The target is the plasmid stabilization protein ParE from Sphingomonadales, a member of a toxin family found in bacterial toxin–antitoxin systems. Its site combines an exposed strand edge with a helical surface, where hydrophobic side chains lie between a basic patch and an acidic one.

Target sequence: MPEGYASELQRRCVIHLVLRPRARRDLANIWLYTADRWGTDHADAYVASINAEMDRILAFPQSGSRVVGLPDDYRKIRSGSHRAIYRWTDAELIVVRVVHAREDVAEDWATE

Starting design, a 72-residue minibinder: EDEYIVADSDFWRFFRRLMREAYEVRKRGGGSSKSSEDEVLAIFEKIVKESDEPDDNLSFLFEIALEIFNQS

Co-folded model of the target and the binder:
């Protein structure tokens, strides 16, 4: 049995969740805003729910909704009052922004 | 290119620790929306010395803390 078969399958079945710098800043600001209003325990739980939603789409990155005005490999998913905007490759799900659900989508995401 | 950060369970543990500790510093700073760099640095150094966290995560977490507390 080829030893590389199990390695190759394992590598191709795992997509890594990665965060662009602006997405990391978005999450930190969401945490802070939430902590100011409802306390640190609520902020932890809320950001954890966003993380859980992003983790769930790793198996099926195409399951998110298209983002109007962006290429077809950009999608969005909703968690609470926010949306994660992402794209993906064979190896990575790349979160570019996490924005409030009512925020205008016409920003310069492609540069980050 | 920007360095991608893998958001695995270790990242989220570090993120939560940093946010809670930095938030408590900001709160103790008398209601200011920002903490001084010196207080953030002291918290960061304390976390580093009291944990066995890898050094390469330290630079990333420090940059995030400074950026968060220097915004607005």

The binder's N-terminal loop initially pairs with the backbone of target L17 and L19. Its first helix covers target L27, A28, W31 and V47 and reaches the acidic D36, D41 and D44, while its third helix lies along target R24, R25 and L32. All structures and binding outcomes here are computed, and none is measured. Each candidate is made from the current lead, at first the starting design, and compared with it.

## Candidate 1: E67D, I68L

E67D and I68L, both in the third helix, leave predicted affinity about the same. The shorter aspartate keeps the salt bridge to target R25 without packing against it, and leucine still meets target L32 but not A28. The lost packing appears dispensable. Neither change is kept.

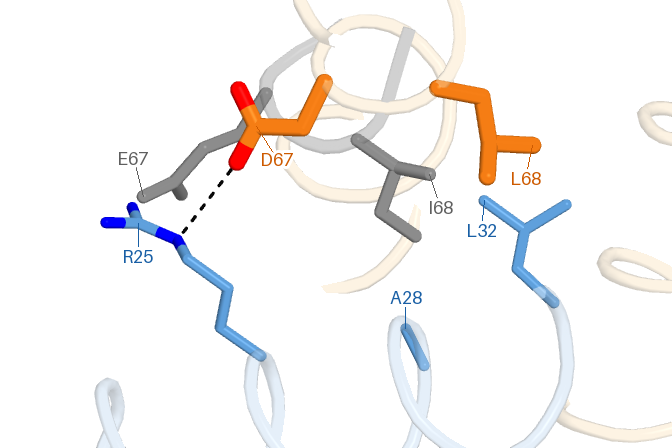
E67D and I68L near target R25, A28 and L32, with old side chains gray, new ones orange and target residues blue. In every panel, a dashed line is a polar contact in that particular model; only those that persist from model to model count as bonds in the text.

## Candidate 2: D2Q, R26K, Q71K

With D2Q, R26K and Q71K, the design ranks about level with the current lead. It gives up the salt bridges from binder D2 to target R20 and binder R26 to target D36, plus binder Q71's hydrogen bond to target N29. Such peripheral polar contacts probably add little because water competes for them.

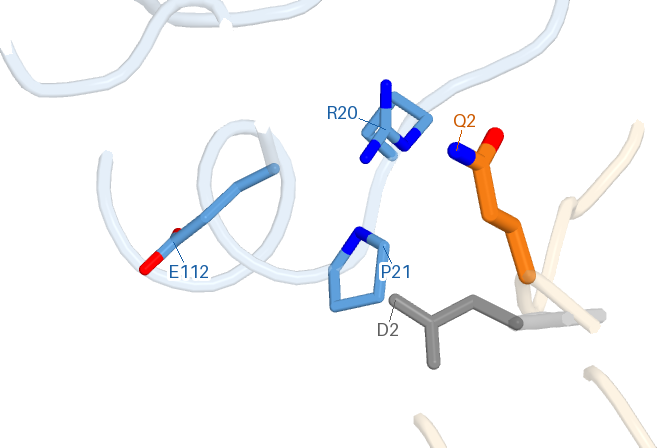
D2Q beside target R20, P21 and E112.

## Candidate 3: D2N, A7L, F15A

D2N, A7L and F15A together decrease predicted affinity. In the first helix, alanine cannot replace the phenyl ring against target L27, A28 and W31. In the loop, binder L7 loses the backbone hydrogen bond to target L17, and binder N2 forms no salt bridge. Binder F11 and W12 also lose contacts, suggesting a wider disturbance.

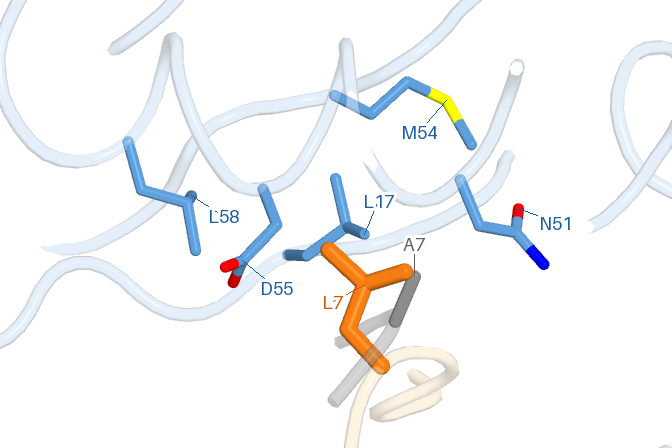
A7L near target L17, N51 and M54, with the old binder overlaid on the new pose.

## Candidate 4: W12F, I68V

The ranking holds steady with W12F and I68V. Phenylalanine retains target L27 and N51 but covers less surface and cannot donate tryptophan's hydrogen bond. Valine still touches target L32. Binder F15 picks up target V47, which may partly compensate for the smaller ring nearby.

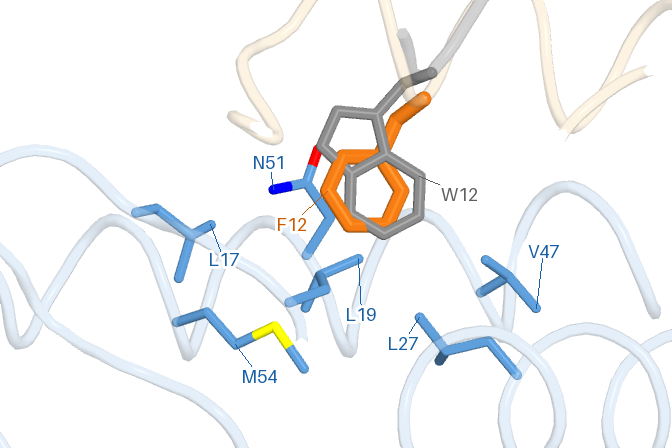
W12F among target L19, L27, V47, N51 and M54.

## Candidate 5: F11Y, M19L, Q71R

F11Y, M19L and Q71R make no clear difference to predicted affinity. Tyrosine rests on target L19 as phenylalanine does. Leucine preserves methionine's contacts with target A28 and W31, while binder F69 takes up the one with target L32. Arginine drops the hydrogen bond to target N29, again without evident cost.

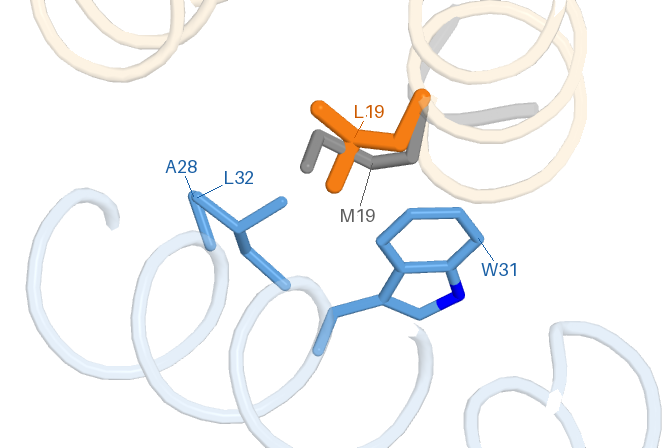
M19L beside target A28, W31 and L32.

## Candidate 6: F11Y, F15L, R16Y

The candidate carrying F11Y, F15L and R16Y ranks lower. Binder Y11 stays on target L19, and binder Y16 trades target D44 for V47, A48 and N51, but binder L15 finds no stable contact. Losing the ring there is a plausible cause, although binder W12 also loses its hydrogen bond to target N51.

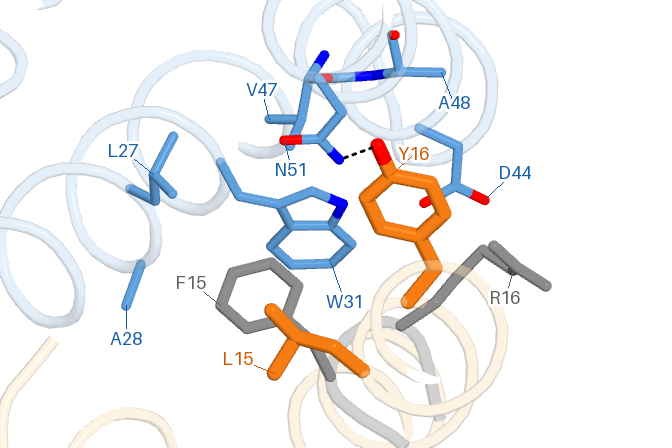
R16Y and F15L near target L27, W31, D44, V47 and N51.

## Candidate 7: A7M, F15I

Predicted affinity decreases sharply with A7M and F15I. The binder can no longer be placed reliably, so its new contacts are unknown. Methionine may crowd the spot where alanine fits against target L17 and L19, and branched isoleucine may be a poor substitute for a flat ring.

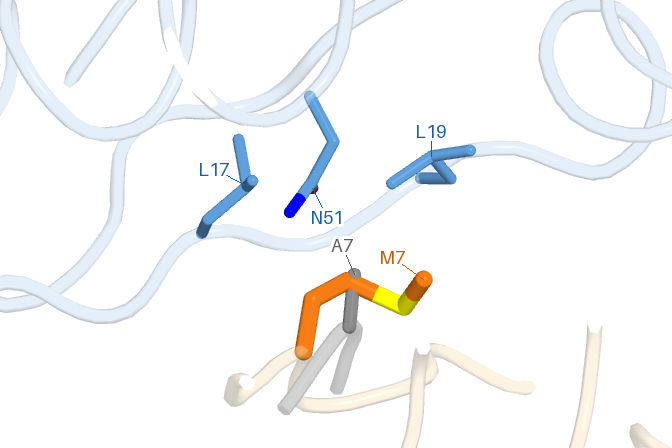
A7M with target L17, L19 and N51.

## Candidate 8: W12Y, E67A

W12Y with E67A ranks much like the current lead. Tyrosine maintains the packing on target V47 and N51 and, like tryptophan, can hydrogen-bond to the latter. Alanine removes a salt bridge to target R25, but binder E63 forms one instead, possibly masking the loss.

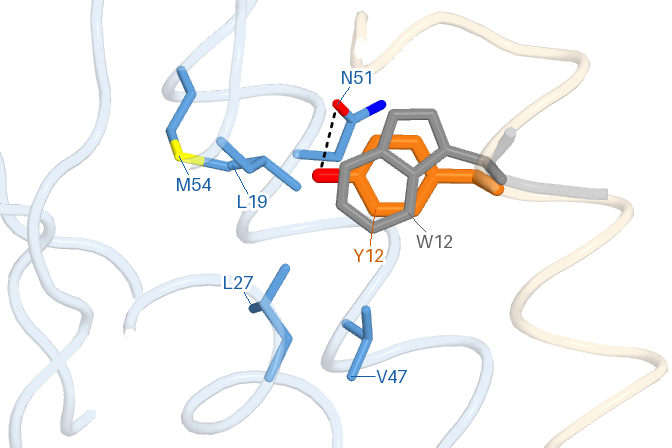
W12Y among target L19, L27, V47, N51 and M54.

## Candidate 9: D2E, V6A, R20H

After D2E, V6A and R20H, predicted affinity is essentially unchanged. Histidine gives up arginine's salt bridges to target D41 and D44, yet still lies against W31 and hydrogen-bonds to D44, so a neutral polar group may suffice. Binder E2 only grazes target R20, and binder position 6 is marginal before and after.

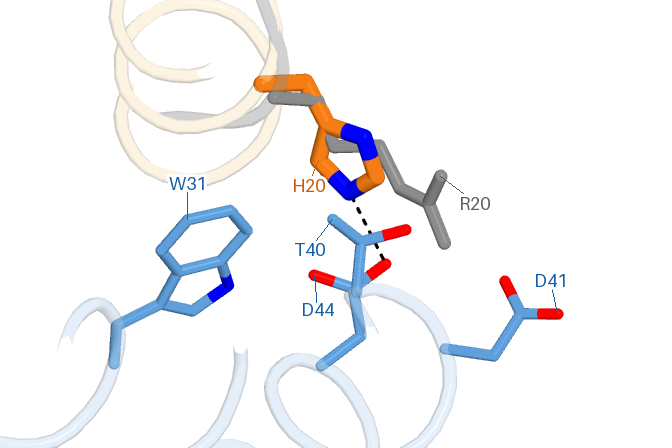
Binder R20H near target W31, T40, D41 and D44.

## Candidate 10: D2F, Y4D, I5Y

The loop changes D2F, Y4D and I5Y produce no real shift in rank. The salt bridge to target R20 moves from binder position 2 to the new D4, which lacks tyrosine's reach to target E92 and I94. Binder Y5 keeps the backbone hydrogen bond to target L19, an interaction that needs no particular side chain.

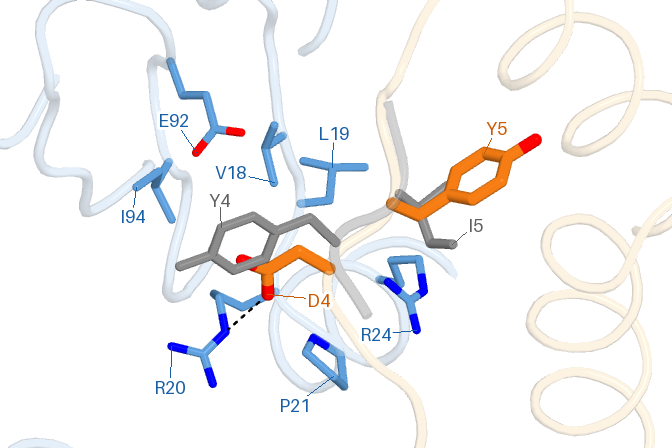
Y4D and I5Y along target V18, L19, R20 and R24.

## Candidate 11: F11K, M19P, I68K

Combining F11K, M19P and I68K gives a design that ranks far lower. No dependable pose emerges. Proline probably disrupts the first helix where methionine meets target A28, W31 and L32, and the lysines put charge at positions that face hydrophobic target residues. Their effects cannot be separated.

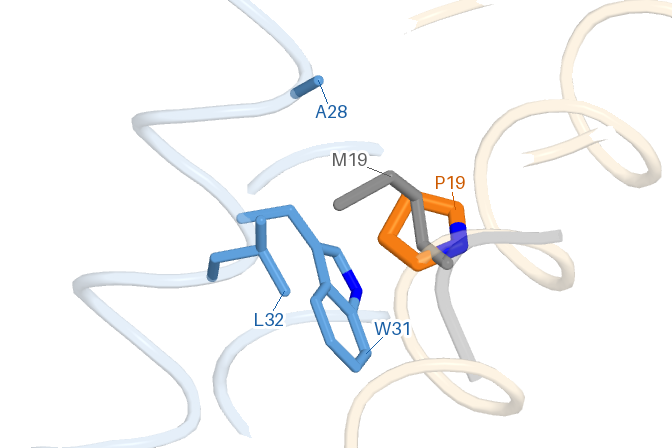
M19P with target A28, W31 and L32.

## Candidate 12: W12I, F15Y, Y23L

W12I, F15Y and Y23L bring a large decrease in predicted affinity. The pose is too uncertain to yield contacts. In the current lead, these aromatics span the helical surface from target M54 to D36. Removing rings at binder positions 12 and 23 while adding a hydroxyl at 15 likely spoils that fit.

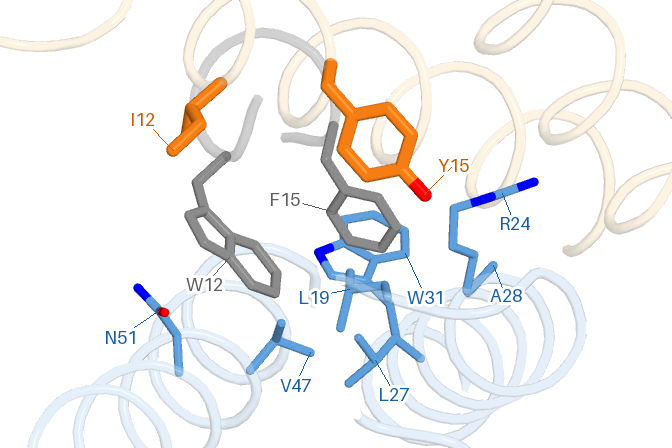
W12I and F15Y near target L27, W31 and N51, with the variant overlaid on the earlier design's pose.

## Candidate 13: I5V, F15M, R20I

With I5V, F15M and R20I, the design ranks much lower. Its placement is again unreliable. Flexible methionine may fail to fill the ring's space beside target L27 and W31, and isoleucine offers no polar partner to target D41 and D44. The loop valine is chemically the mildest change.

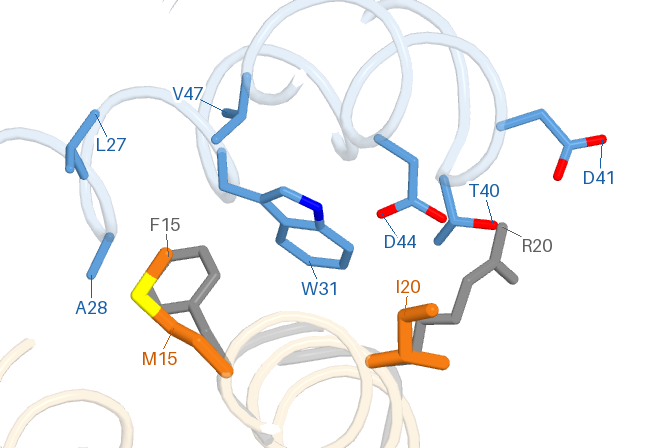
R20I and F15M with target L27, W31, D41 and D44.

## Candidate 14: I5V, I64E, Q71K

Predicted affinity stays about level with I5V, I64E and Q71K. Valine preserves the backbone bond to target L19 and the packing on R24, making it an unlikely cause of the previous result. Glutamate replaces packing on target R24 with a salt bridge, and lysine loses the bond to target N29.

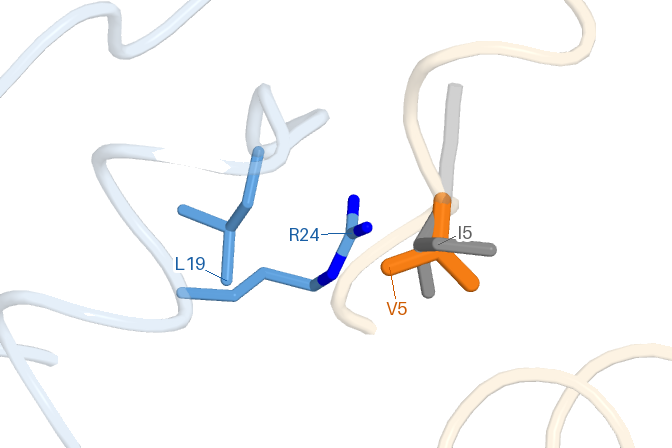
I5V beside target L19 and R24.

## Candidate 15: A7S, R20N, R26Q

A7S, R20N and R26Q leave the rank about the same, so the starting design remains the current lead. Asparagine touches target W31 and hydrogen-bonds to D44, while glutamine loses the salt bridge to target D36. Small serine still fits against target L17. The loop's backbone bonds to target L17 and L19 both disappear, suggesting that exact pairing is not essential.

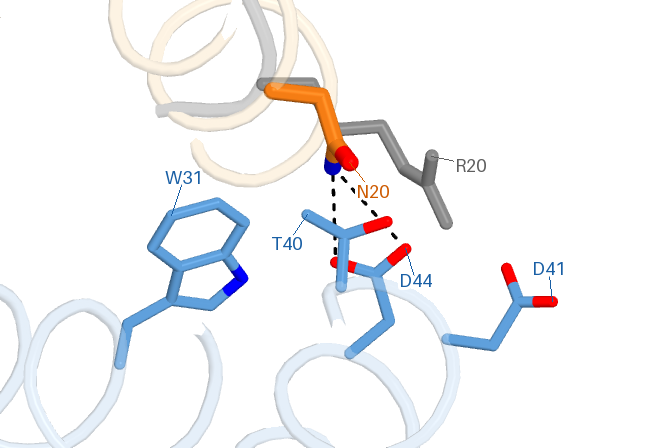
Binder R20N near target W31, T40, D41 and D44.

## Candidate 16: E53K, F69L

E53K and F69L increase predicted affinity, and this candidate becomes the current lead. Neither the loop position 53 nor the third-helix position 69 holds a steady contact with the target, before or after. Binder I64 gains target A28 while some packing elsewhere is lost. The contacts do not explain the gain.

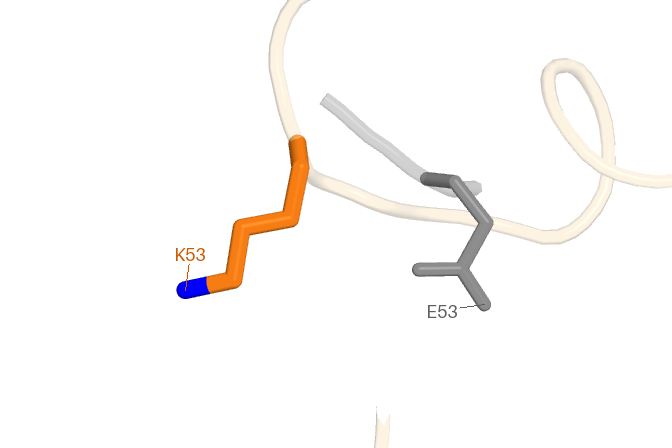
E53K, with the old binder overlaid on the new pose and no target residue near enough to draw.

## Candidate 17: Y4H, F11V, Y23K

Adding Y4H, F11V and Y23K decreases predicted affinity steeply. Histidine keeps target V18 but loses E92, and valine no longer reaches target L19. Lysine forms a salt bridge with target D36 but lacks tyrosine's packing on L32 and hydrogen bond to the A35 backbone. The new charge pair apparently cannot offset these combined losses.

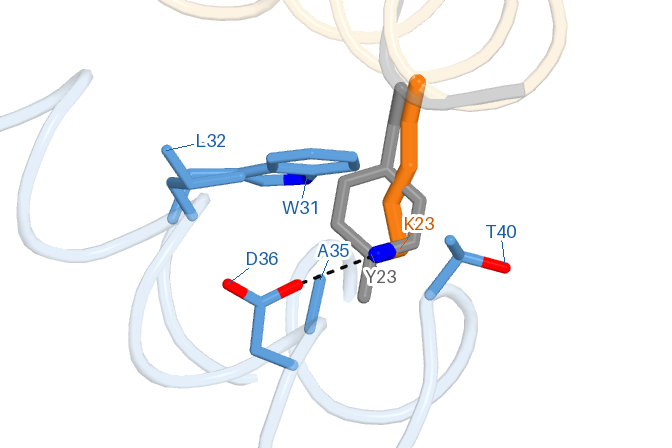
Y23K among target W31, L32, A35, D36 and T40.

## Candidate 18: R16W, S36N, F60G

The design with R16W, S36N and F60G ranks higher, and all three changes carry forward. Where arginine leans on target D44, tryptophan lies against target L27, W31 and V47, taking over some contacts from binder W12 and F15. Glycine gives up target R24, which binder I64 now touches, and binder N36 is off the interface. Added hydrophobic burial may help, but no change is isolated.

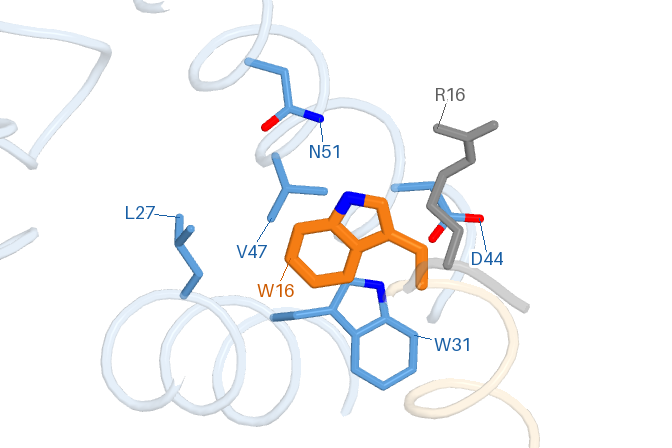
R16W near target L27, W31, D44, V47 and N51.

## Candidate 19: W16R, E45K, L61W

Predicted affinity increases with W16R, E45K and L61W, making this the current lead. The restored arginine only brushes target D44, so tryptophan at binder position 16 is not required. Binder W61 packs against target R24, which leucine scarcely reaches, and binder K45 makes no steady contact. Binder E1, I5 and F11 gain contacts with target R20, P21 and R24, respectively. An indole suits arginine's flat cationic group, so better coverage of this patch is a plausible explanation.

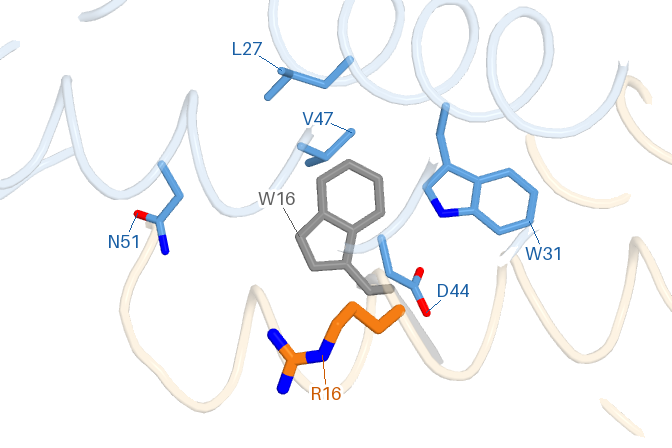
W16R near target L27, W31, D44, V47 and N51.

## The final design and what ParE wants

Candidate 19 is the best overall, ranking far higher than the start with a confidently predicted interface. It carries S36N, E45K, E53K, F60G, L61W and F69L.

Final sequence: EDEYIVADSDFWRFFRRLMREAYEVRKRGGGSSKSNEDEVLAIFKKIVKESDKPDDNLSGWFEIALEILNQS

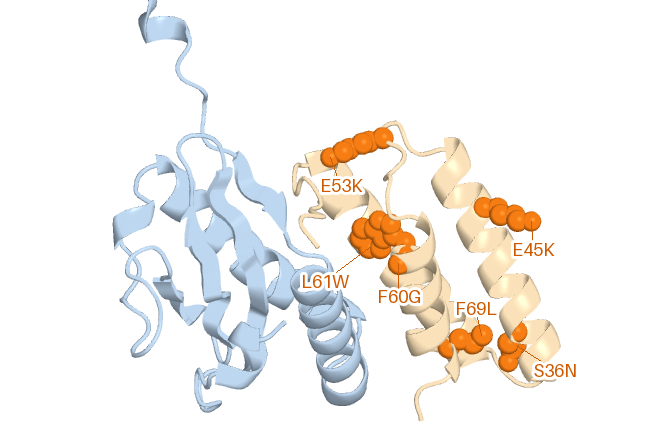
The final complex, with the target pale blue, the binder pale orange and side chains that differ from the start as orange spheres.

The predictions favor an aromatic helix face across target L27, A28, W31 and V47. Binder F15 looks the most important to keep: every candidate replacing it ranks lower, though always alongside other changes. Binder position 12 accepts tryptophan, phenylalanine or tyrosine near target N51, position 11 accepts phenylalanine or tyrosine, and position 19 accepts methionine or leucine. Binder Y23 supplies both packing and hydrogen bonds near target A35 and D36.

Around that face, the predictions favor a small residue at binder position 7 against the target strand, and a polar one at binder position 20 facing target D44. The best design also covers target R24 with binder F11, N57, W61 and I64. Polar contacts from binder positions 2, 26, 67 and 71 appear optional. The changes to avoid, judging from combinations, are bulk at binder position 7, loss of the first helix's original aromatic rings, proline within that helix, lysine against hydrophobic surface, and a hydrophobic residue at binder position 20.